The target is a YHS domain-containing protein from the cyanobacterium Prochlorothrix hollandica. The site is formed by several helices and neighboring loops, including the C-terminal tail, and the binder is a 66-residue miniprotein with three helices.

Target sequence: MTSETTSETTSETTSETTTETTLAAEADRPPAYFTTPAGVAIDGTDAVAYFTEGKPRAGSPEFSYDWQGATWQFSSADHRDRFQANPEAYAPQYGGYCAWAVSQGYKAPTDPTAWSIVEGKLYLNYDRRIQQRWEKDIPGFIALANDLWTQVMEMEVP

Starting binder: QKKKKYKPEDEQLIKALNEVLYDETGRKFTEKQEEFMYRKLQENPTLRREYEKLRKEYEEKKKKKQ

A model of the two together, with the target as the first chain:
């Protein structure tokens, strides 16, 4: 059981919900994921559909799962069950905040239609304009974002 | 606090990022966000080069808009 203060939290942050999950002081912690004011992750978009259908699909409150402080909604029970079994396989990188903005040291909201799957990971961007900018150097922007994310994730969003 | 914490050229780089991302919204970075970005500009030459590209793009767009 690794309890060391890991020197790198870029990828293994909240993957275990058993012992190290930060449940305390929620009022002072920035949210783990980008949500609507009602706490619904990524505008209620079915995160699994990106992988199974290659497009965003609206989720439904009928098929939901609470995870990491957010309510995730799906277009079917099957998609909800897949997410529940392995959320990290489907949850967007960088908390669902704009991948390009994180690479520049900042958190920004995202548009569910500005999405990309790269090496099995889901990335969202602010809009299609920013997504096109990100696409000019995906490996470079991912490397920058990975280096910056542990500090950026602690930033308050105005 | 010091009166002039950051060089004018660094401020211009941060403004360029604000304009590229938020173009039409009028949103601005907070002081804490700006301080973080200024620190990273000093520590990360690759990030600094990215911001320089953004500043040049922004300046070129302003010339063409005129």
């Amino acid at each position: 059981m690794t309890s060391e203060t890991t020197s790198e939290t870029t990828s293994e942050t909240t993957s275990e919900t058993t012992t190290e999950t930060t449940l305390a002081a929620e009022a002072d912690r920035p949210p783990a994921y980008f949500t609507t004011p009602a706490g619904v992750a990524i505008d209620g978009t079915d995160a699994v559909a990106y992988f199974t259908e290659g497009k965003p699909r609206a989720g439904s409150p009928e098929f939901s799962y609470d995870w990491q402080g957010a309510t995730w909604q799906f277009s079917s029970a099957d998609h909800r069950d897949r997410f529940q079994a392995n959320p990290e396989a489907y949850a967007p990188q960088y908390g669902g905040y704009c991948a390009w903005a994180v690479s520049q040291g900042y958190k920004a909201p995202t548009d569910p239609t500005a999405w990309s799957i790269v090496e099995g990971k889901l990335y969202l961007n602010y809009d299609r304009r920013i997504q096109q900018r990100w696409e000019k150097d995906i490996p470079g922007f991912i490397a920058l974002a990975n280096d910056l994310w542990t500090q950026v994730m602690e930033m308050e969003v105005p | 606090q010091k009166k002039k914490k950051y060089k004018p050229e660094d401020e211009q780089l941060i403004k360029a990022l604000n304009e590229v991302l938020y173009d039409e919204t009028g949103r601005k970075f907070t002081e804490k966000q700006e301080e973080f970005m200024y620190r990273k500009l000093q520590e990360n030459p690759t990030l600094r080069r990215e911001y320089e590209k953004l500043r040049k793009e922004y300046e070129e767009k302003k010339k063409k808009k005129q």

The site takes in target Trp100, Gln104 and Tyr106, the stretch from Tyr126 to Arg133, and the region from Leu144 to Pro158. Nothing here is measured: structures and outcomes alike are computed predictions. Each mutant is made from the best design so far, the parent, and compared with it.

Binder Leu54, in the third helix, rests against target Trp100 and Arg133. Is Leu54Glu deleterious to binding? No, it is predicted to be neutral, and the parent stays. Glutamate keeps the Trp100 contact and forms a salt bridge with Arg133, a gain perhaps offset by the cost of drawing a charge out of water.

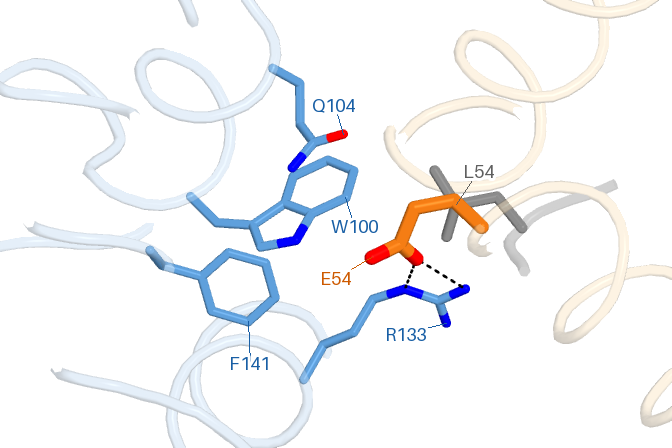
Leu54Glu, with the old side chain gray, the new one orange, and target Trp100, Gln104, Arg133 and Phe141 blue. Throughout, dashed lines are the polar contacts of just the one model drawn; some don't hold up in repeat predictions, and the text doesn't count them.

Binder Phe36, in the second helix, lies against target Gly105, Leu148, Gln151 and Met155. Which binds more tightly, the Phe36Leu mutant or the parent? The parent does, by prediction. The mutant cannot be placed reliably on the target; leucine, though hydrophobic, may cover this patch less well than a flat ring.

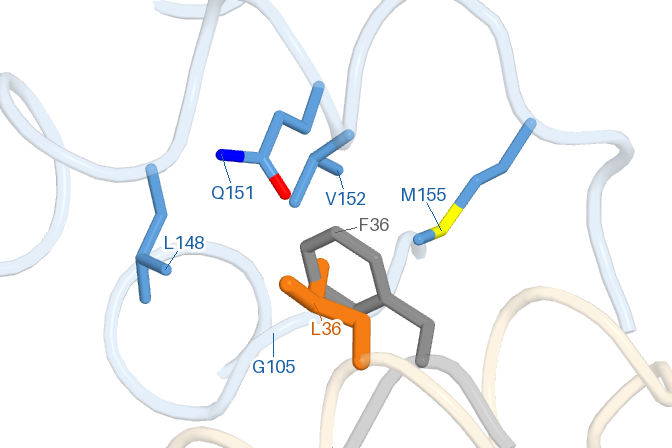
Phe36Leu beside target Gly105, Leu148, Gln151 and Met155.

In the first helix, binder Val20 touches target Trp100 and Arg133 and has a backbone hydrogen bond to Arg129. Is Val20Asp an upgrade? No, it is a large predicted downgrade, with no dependable binding geometry. Despite the nearby arginines, a carboxylate probably suits the tryptophan surface poorly.

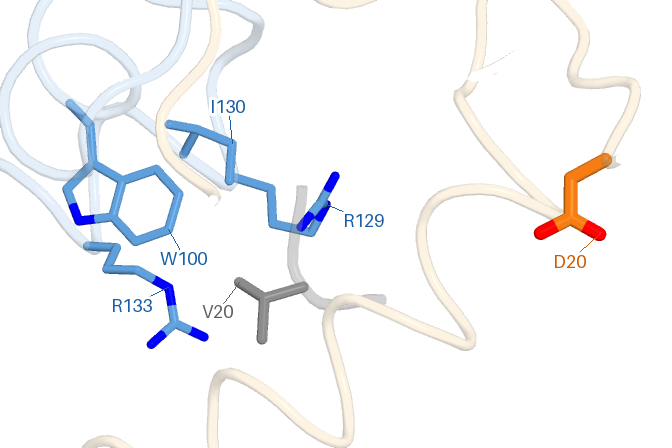
Val20Asp laid onto the parent's pose, with target Trp100, Arg129, Ile130 and Arg133.

Next door, binder Leu21 nestles among target Trp100, Tyr106, Tyr126 and Ile130, with a backbone hydrogen bond to Arg129. Does Leu21Arg sacrifice binding strength? Yes, much of the predicted strength is lost. The mutant's placement is uncertain, plausibly because this largely aromatic pocket offers little to a buried charge.

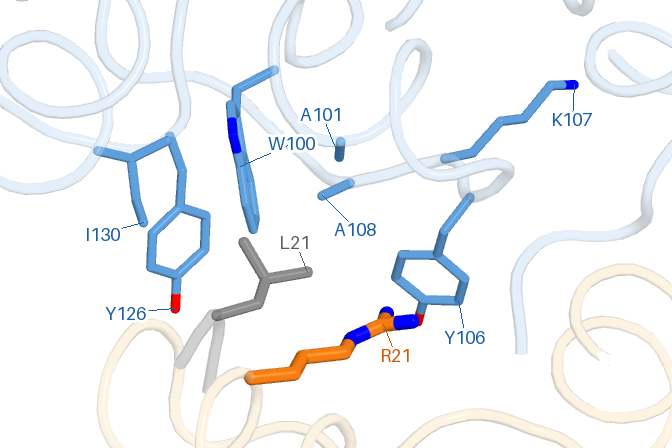
Leu21Arg laid onto the parent's pose, among target Trp100, Tyr106, Tyr126 and Ile130.

Binder Gln33, in the second helix, leans on target Tyr106. Does the Gln33Thr mutant bind more tightly than the parent? No, about as tightly in the model, so it is set aside. Threonine touches target Met155 instead. Binder Tyr22 loses its hydrogen bond to target Tyr106 while binder Lys40 gains one to target Gln151, and these changes may cancel.

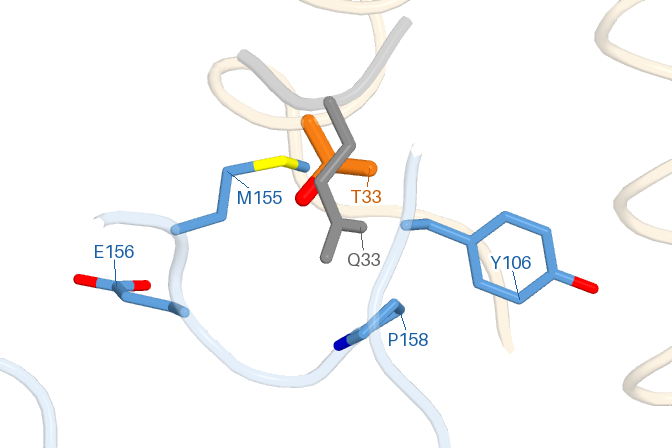
Gln33Thr with target Tyr106, Met155, Glu156 and Pro158.

Return to binder Phe36 and its patch around target Leu148 and Met155. Is Phe36His deleterious? Yes, the prediction is strongly deleterious, and no trustworthy complex emerges. A ring alone seems insufficient, histidine being smaller and more polar than phenylalanine.

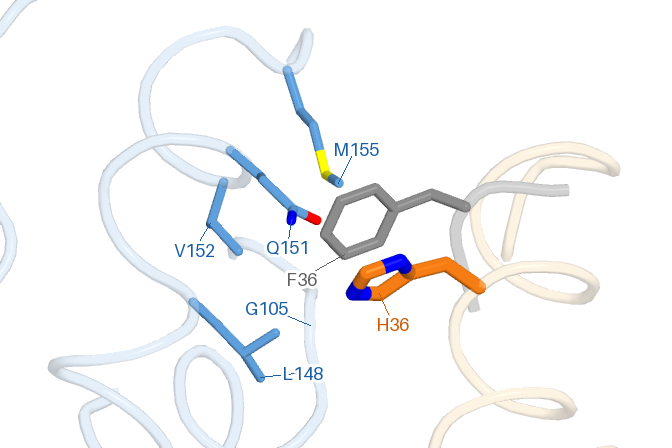
Phe36His beside target Gly105, Leu148, Gln151 and Met155.

Binder Glu24, in the first helix, has no lasting contact with the target. Compare the Glu24Asp mutant with the parent: which binds more tightly? The mutant is predicted to, and it becomes the parent. Aspartate makes no lasting contact either, so local contacts do not explain the gain. Elsewhere, binder Lys32 gains a salt bridge with target Glu156, and binder Lys40 a hydrogen bond to target Gln151.

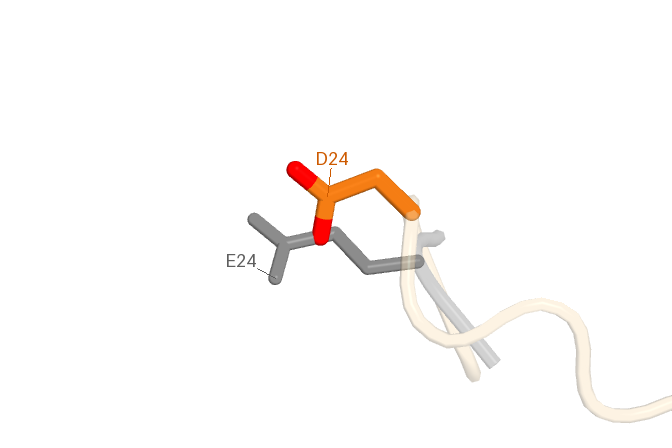
Glu24Asp, with no target residue close enough to be drawn.

Consider again binder Val20, which started against target Trp100 and Arg133. Is Val20Ser an upgrade? No, it is a steep computed downgrade, leaving the docking unresolved. Since uncharged serine suffers as aspartate does, the common cause is probably the loss of valine's nonpolar surface.

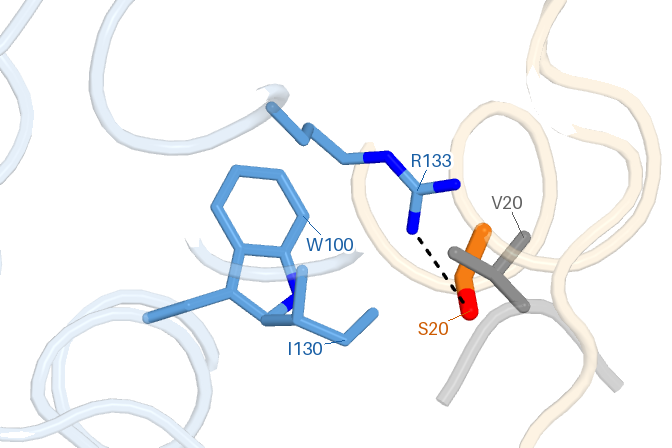
Val20Ser with target Trp100, Ile130 and Arg133.

Binder Glu50, in the third helix, only grazes target Gln104, Phe141 and Leu144. Does Glu50Val sacrifice binding strength? Yes, modelled strength falls sharply, and no clear arrangement is found. Such light contacts hardly explain this, though beta-branched valine may suit the helix less well.

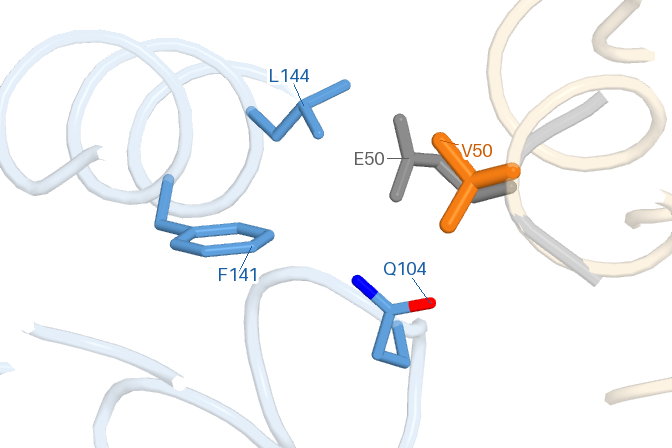
Glu50Val laid onto the parent's pose, near target Gln104, Phe141 and Leu144.

Further along that helix, binder Glu57 forms a salt bridge with target Arg133. Does the Glu57Pro mutant bind more tightly than the parent? No, it is expected to bind far less tightly. The bridge disappears, as does binder Arg27's contact with target Pro109. Proline, lacking a backbone amide hydrogen, probably also disturbs the helix.

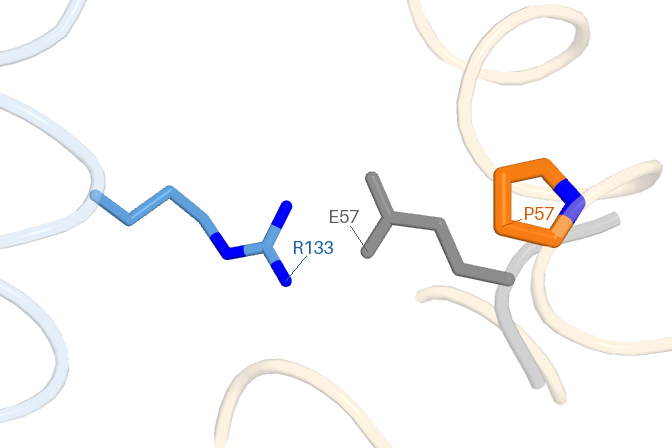
Glu57Pro with target Arg133.

Binder Glu43, in the second helix, just brushes target Gln151. Is Glu43Arg deleterious? Yes, severely so in the prediction, which cannot settle on a binding mode. That slight contact offers no explanation, but reversing the charge might create repulsion with binder Lys40, one helical turn away.

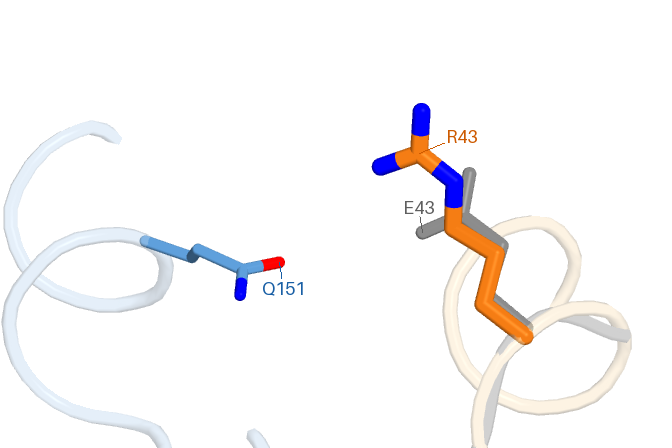
Glu43Arg laid onto the parent's pose, near target Gln151.

In the present parent, binder Gln33 hydrogen-bonds to target Tyr106 and touches both it and Met155. Which binds more tightly, the Gln33Ala mutant or the parent? The parent, by a wide predicted margin. The mutant's position is undetermined. Since threonine is tolerated in the earlier parent, alanine may be too small to reach the target or lack a useful polar group.

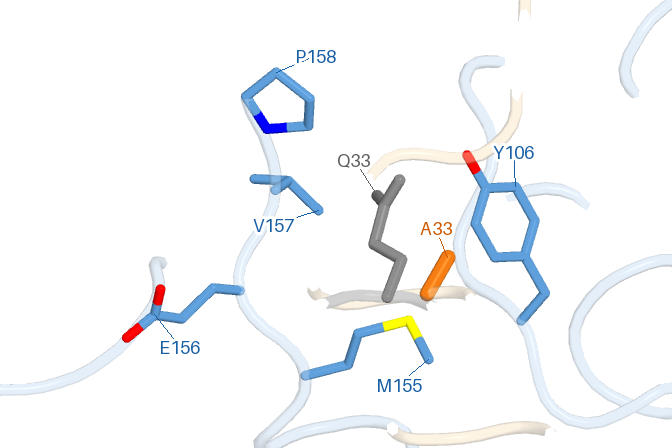
Gln33Ala laid onto the parent's pose, with target Tyr106, Met155, Glu156 and Pro158.

Binder Leu54 still rests on target Trp100. Is Leu54Asn an upgrade? Yes, a large predicted upgrade, carried forward alongside Glu24Asp. Asparagine keeps the Trp100 contact and adds a hydrogen bond to target Gln104, while binder Asp23 now meets target Arg129. Given glutamate's neutral result, the benefit likely comes from a short, uncharged amide rather than polarity in general.

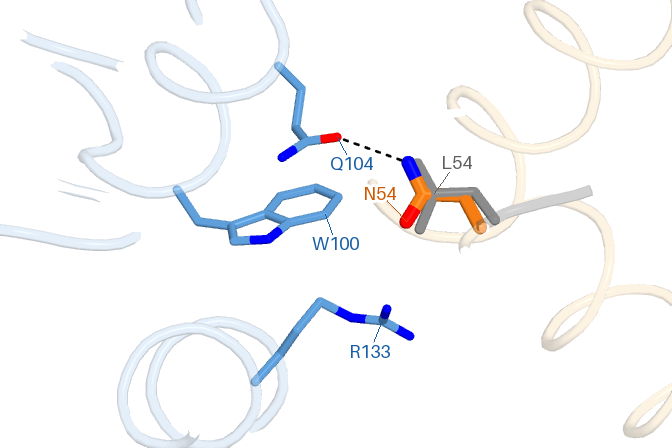
Leu54Asn with target Trp100, Gln104 and Arg133.

Binder Arg27, in the loop after the first helix, skims target Pro109. Does Arg27Phe sacrifice binding strength? No, predicted strength is preserved, and the parent stays. Phenylalanine scarcely reaches target Pro158, and the binder shifts. Its Asp24 gains salt bridges with target Arg129 and Arg133, while its Leu17 and Val20 lose contacts, apparently an even trade.

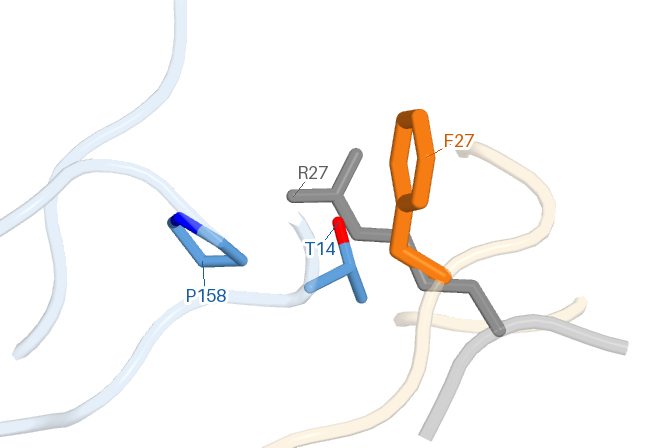
Arg27Phe, with the old binder laid onto the new pose, near target Thr14 and Pro158.

Binder Phe36 now contacts target Gln151, Val152 and Met155. Does the Phe36Tyr mutant bind more tightly than the parent? No, about as tightly by computation, so phenylalanine remains. Tyrosine retains only the Met155 contact. Set beside leucine and histidine, this suggests that a six-membered aromatic ring is what matters.

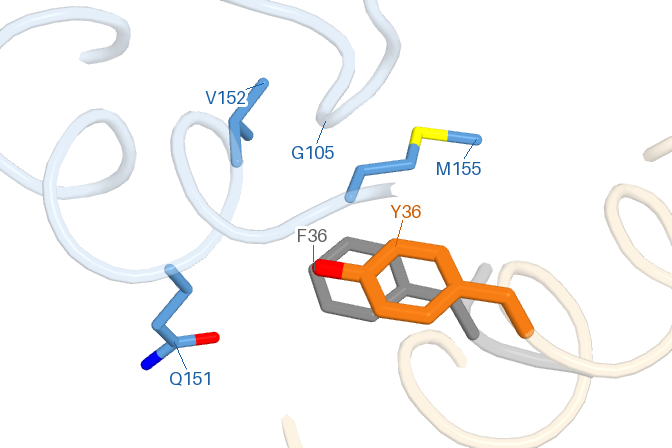
Phe36Tyr beside target Gly105, Gln151, Val152 and Met155.

Back in the loop, binder Arg27 has only its glancing contact with target Pro109. Is Arg27Met deleterious? No, it is predicted to be advantageous, and it joins the parent. Methionine settles against target Pro158, as does binder Leu21. Binder Asp24 gains a salt bridge and backbone hydrogen bond to target Arg129, while binder Val20 releases target Arg129 and Arg133, and binder Leu17 leaves target Trp100. Phenylalanine brings similar rearrangements without a gain, so flexible methionine's closer fit to the proline may be the difference.

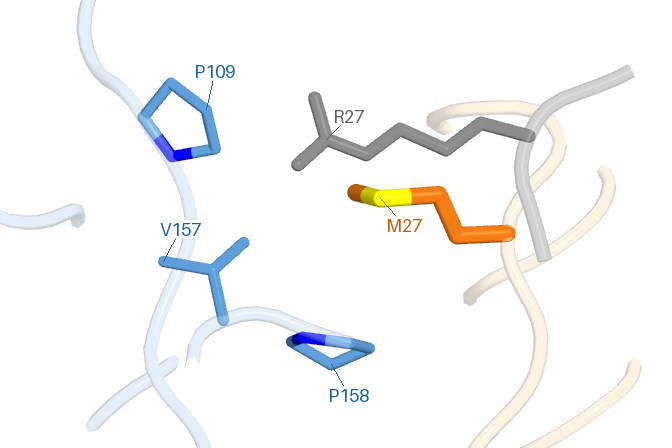
Arg27Met with target Pro109, Val157 and Pro158.

Binder Leu17, in the first helix, lies against target Gln104. Which binds more tightly, the Leu17Ser mutant or the parent? The parent does, by far, in the model. Serine only grazes target Tyr106, and the binder shifts: its Leu21 trades target Pro158 for Tyr126, and its Asp24 loses target Arg129. Leucine's bulk probably helps hold the helix in position.

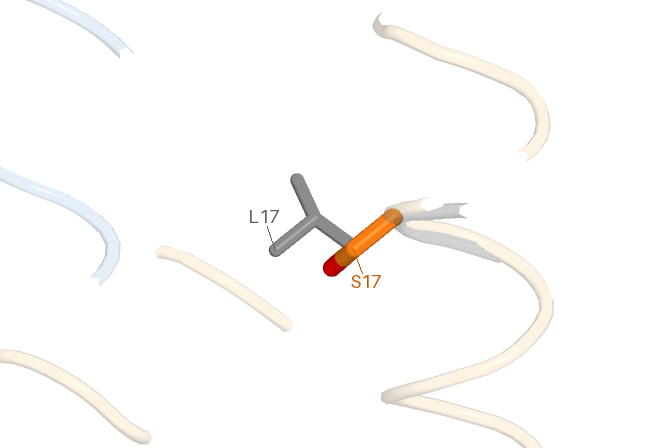
Leu17Ser, with the old binder laid onto the new pose and no target residue close enough to be drawn.

Binder Met37, in the second helix, touches target Tyr106. Is Met37Leu an upgrade? No, it is a predicted sideways move and is not kept. Leucine touches target Gly105 instead, seemingly exchanging one nonpolar contact for another.

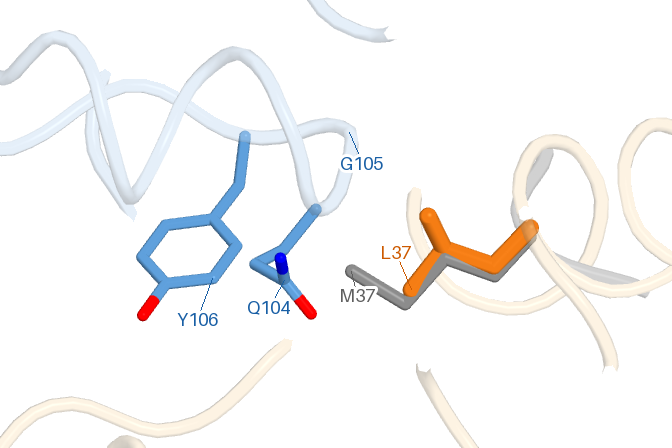
Met37Leu with target Gln104, Gly105 and Tyr106.

The best design overall is Glu24Asp + Arg27Met + Leu54Asn. It is predicted to bind far better than the starting binder, with a confidently modelled interface.

Final binder: QKKKKYKPEDEQLIKALNEVLYDDTGMKFTEKQEEFMYRKLQENPTLRREYEKNRKEYEEKKKKKQ

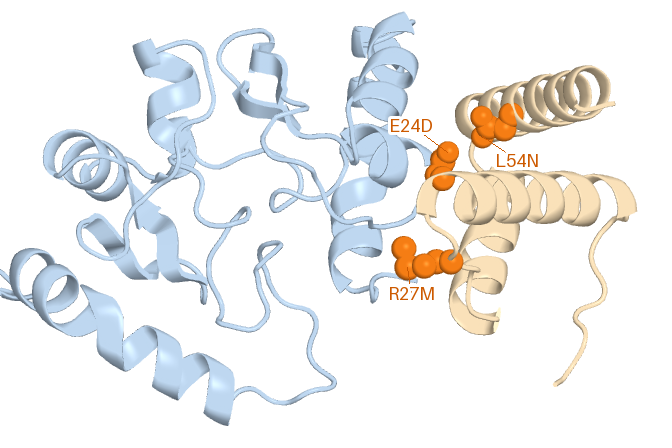
The final complex, with the target pale blue, the binder pale orange, and side chains that differ from the start as orange spheres.

What, then, does this target want? The predictions favor a hydrophobic center: binder Leu17 against target Gln104, binder Leu21 and Phe29 against target Tyr106 and Pro158, and a flexible methionine at binder position 27 reaching that same proline. At binder position 36 they favor phenylalanine or tyrosine, facing target Met155.

Around this center they favor well-placed polar groups. In the final model, binder Asn54, Glu50 and Tyr51 all hydrogen-bond to target Gln104, binder Asp24 pairs with target Arg129 and Arg133, and binder Lys40 bonds to target Gln151. Binder position 33 accepts glutamine or threonine, and position 37 methionine or leucine, in the backgrounds tried.

The predictions disfavor polar or charged replacements at binder positions 17, 20 and 21, although Val20 is tested only before its contacts loosen. They also disfavor leucine or histidine at binder position 36, alanine at 33, arginine at 43, valine at 50 and proline at 57. Even a side chain that scarcely meets the target is not necessarily free to change.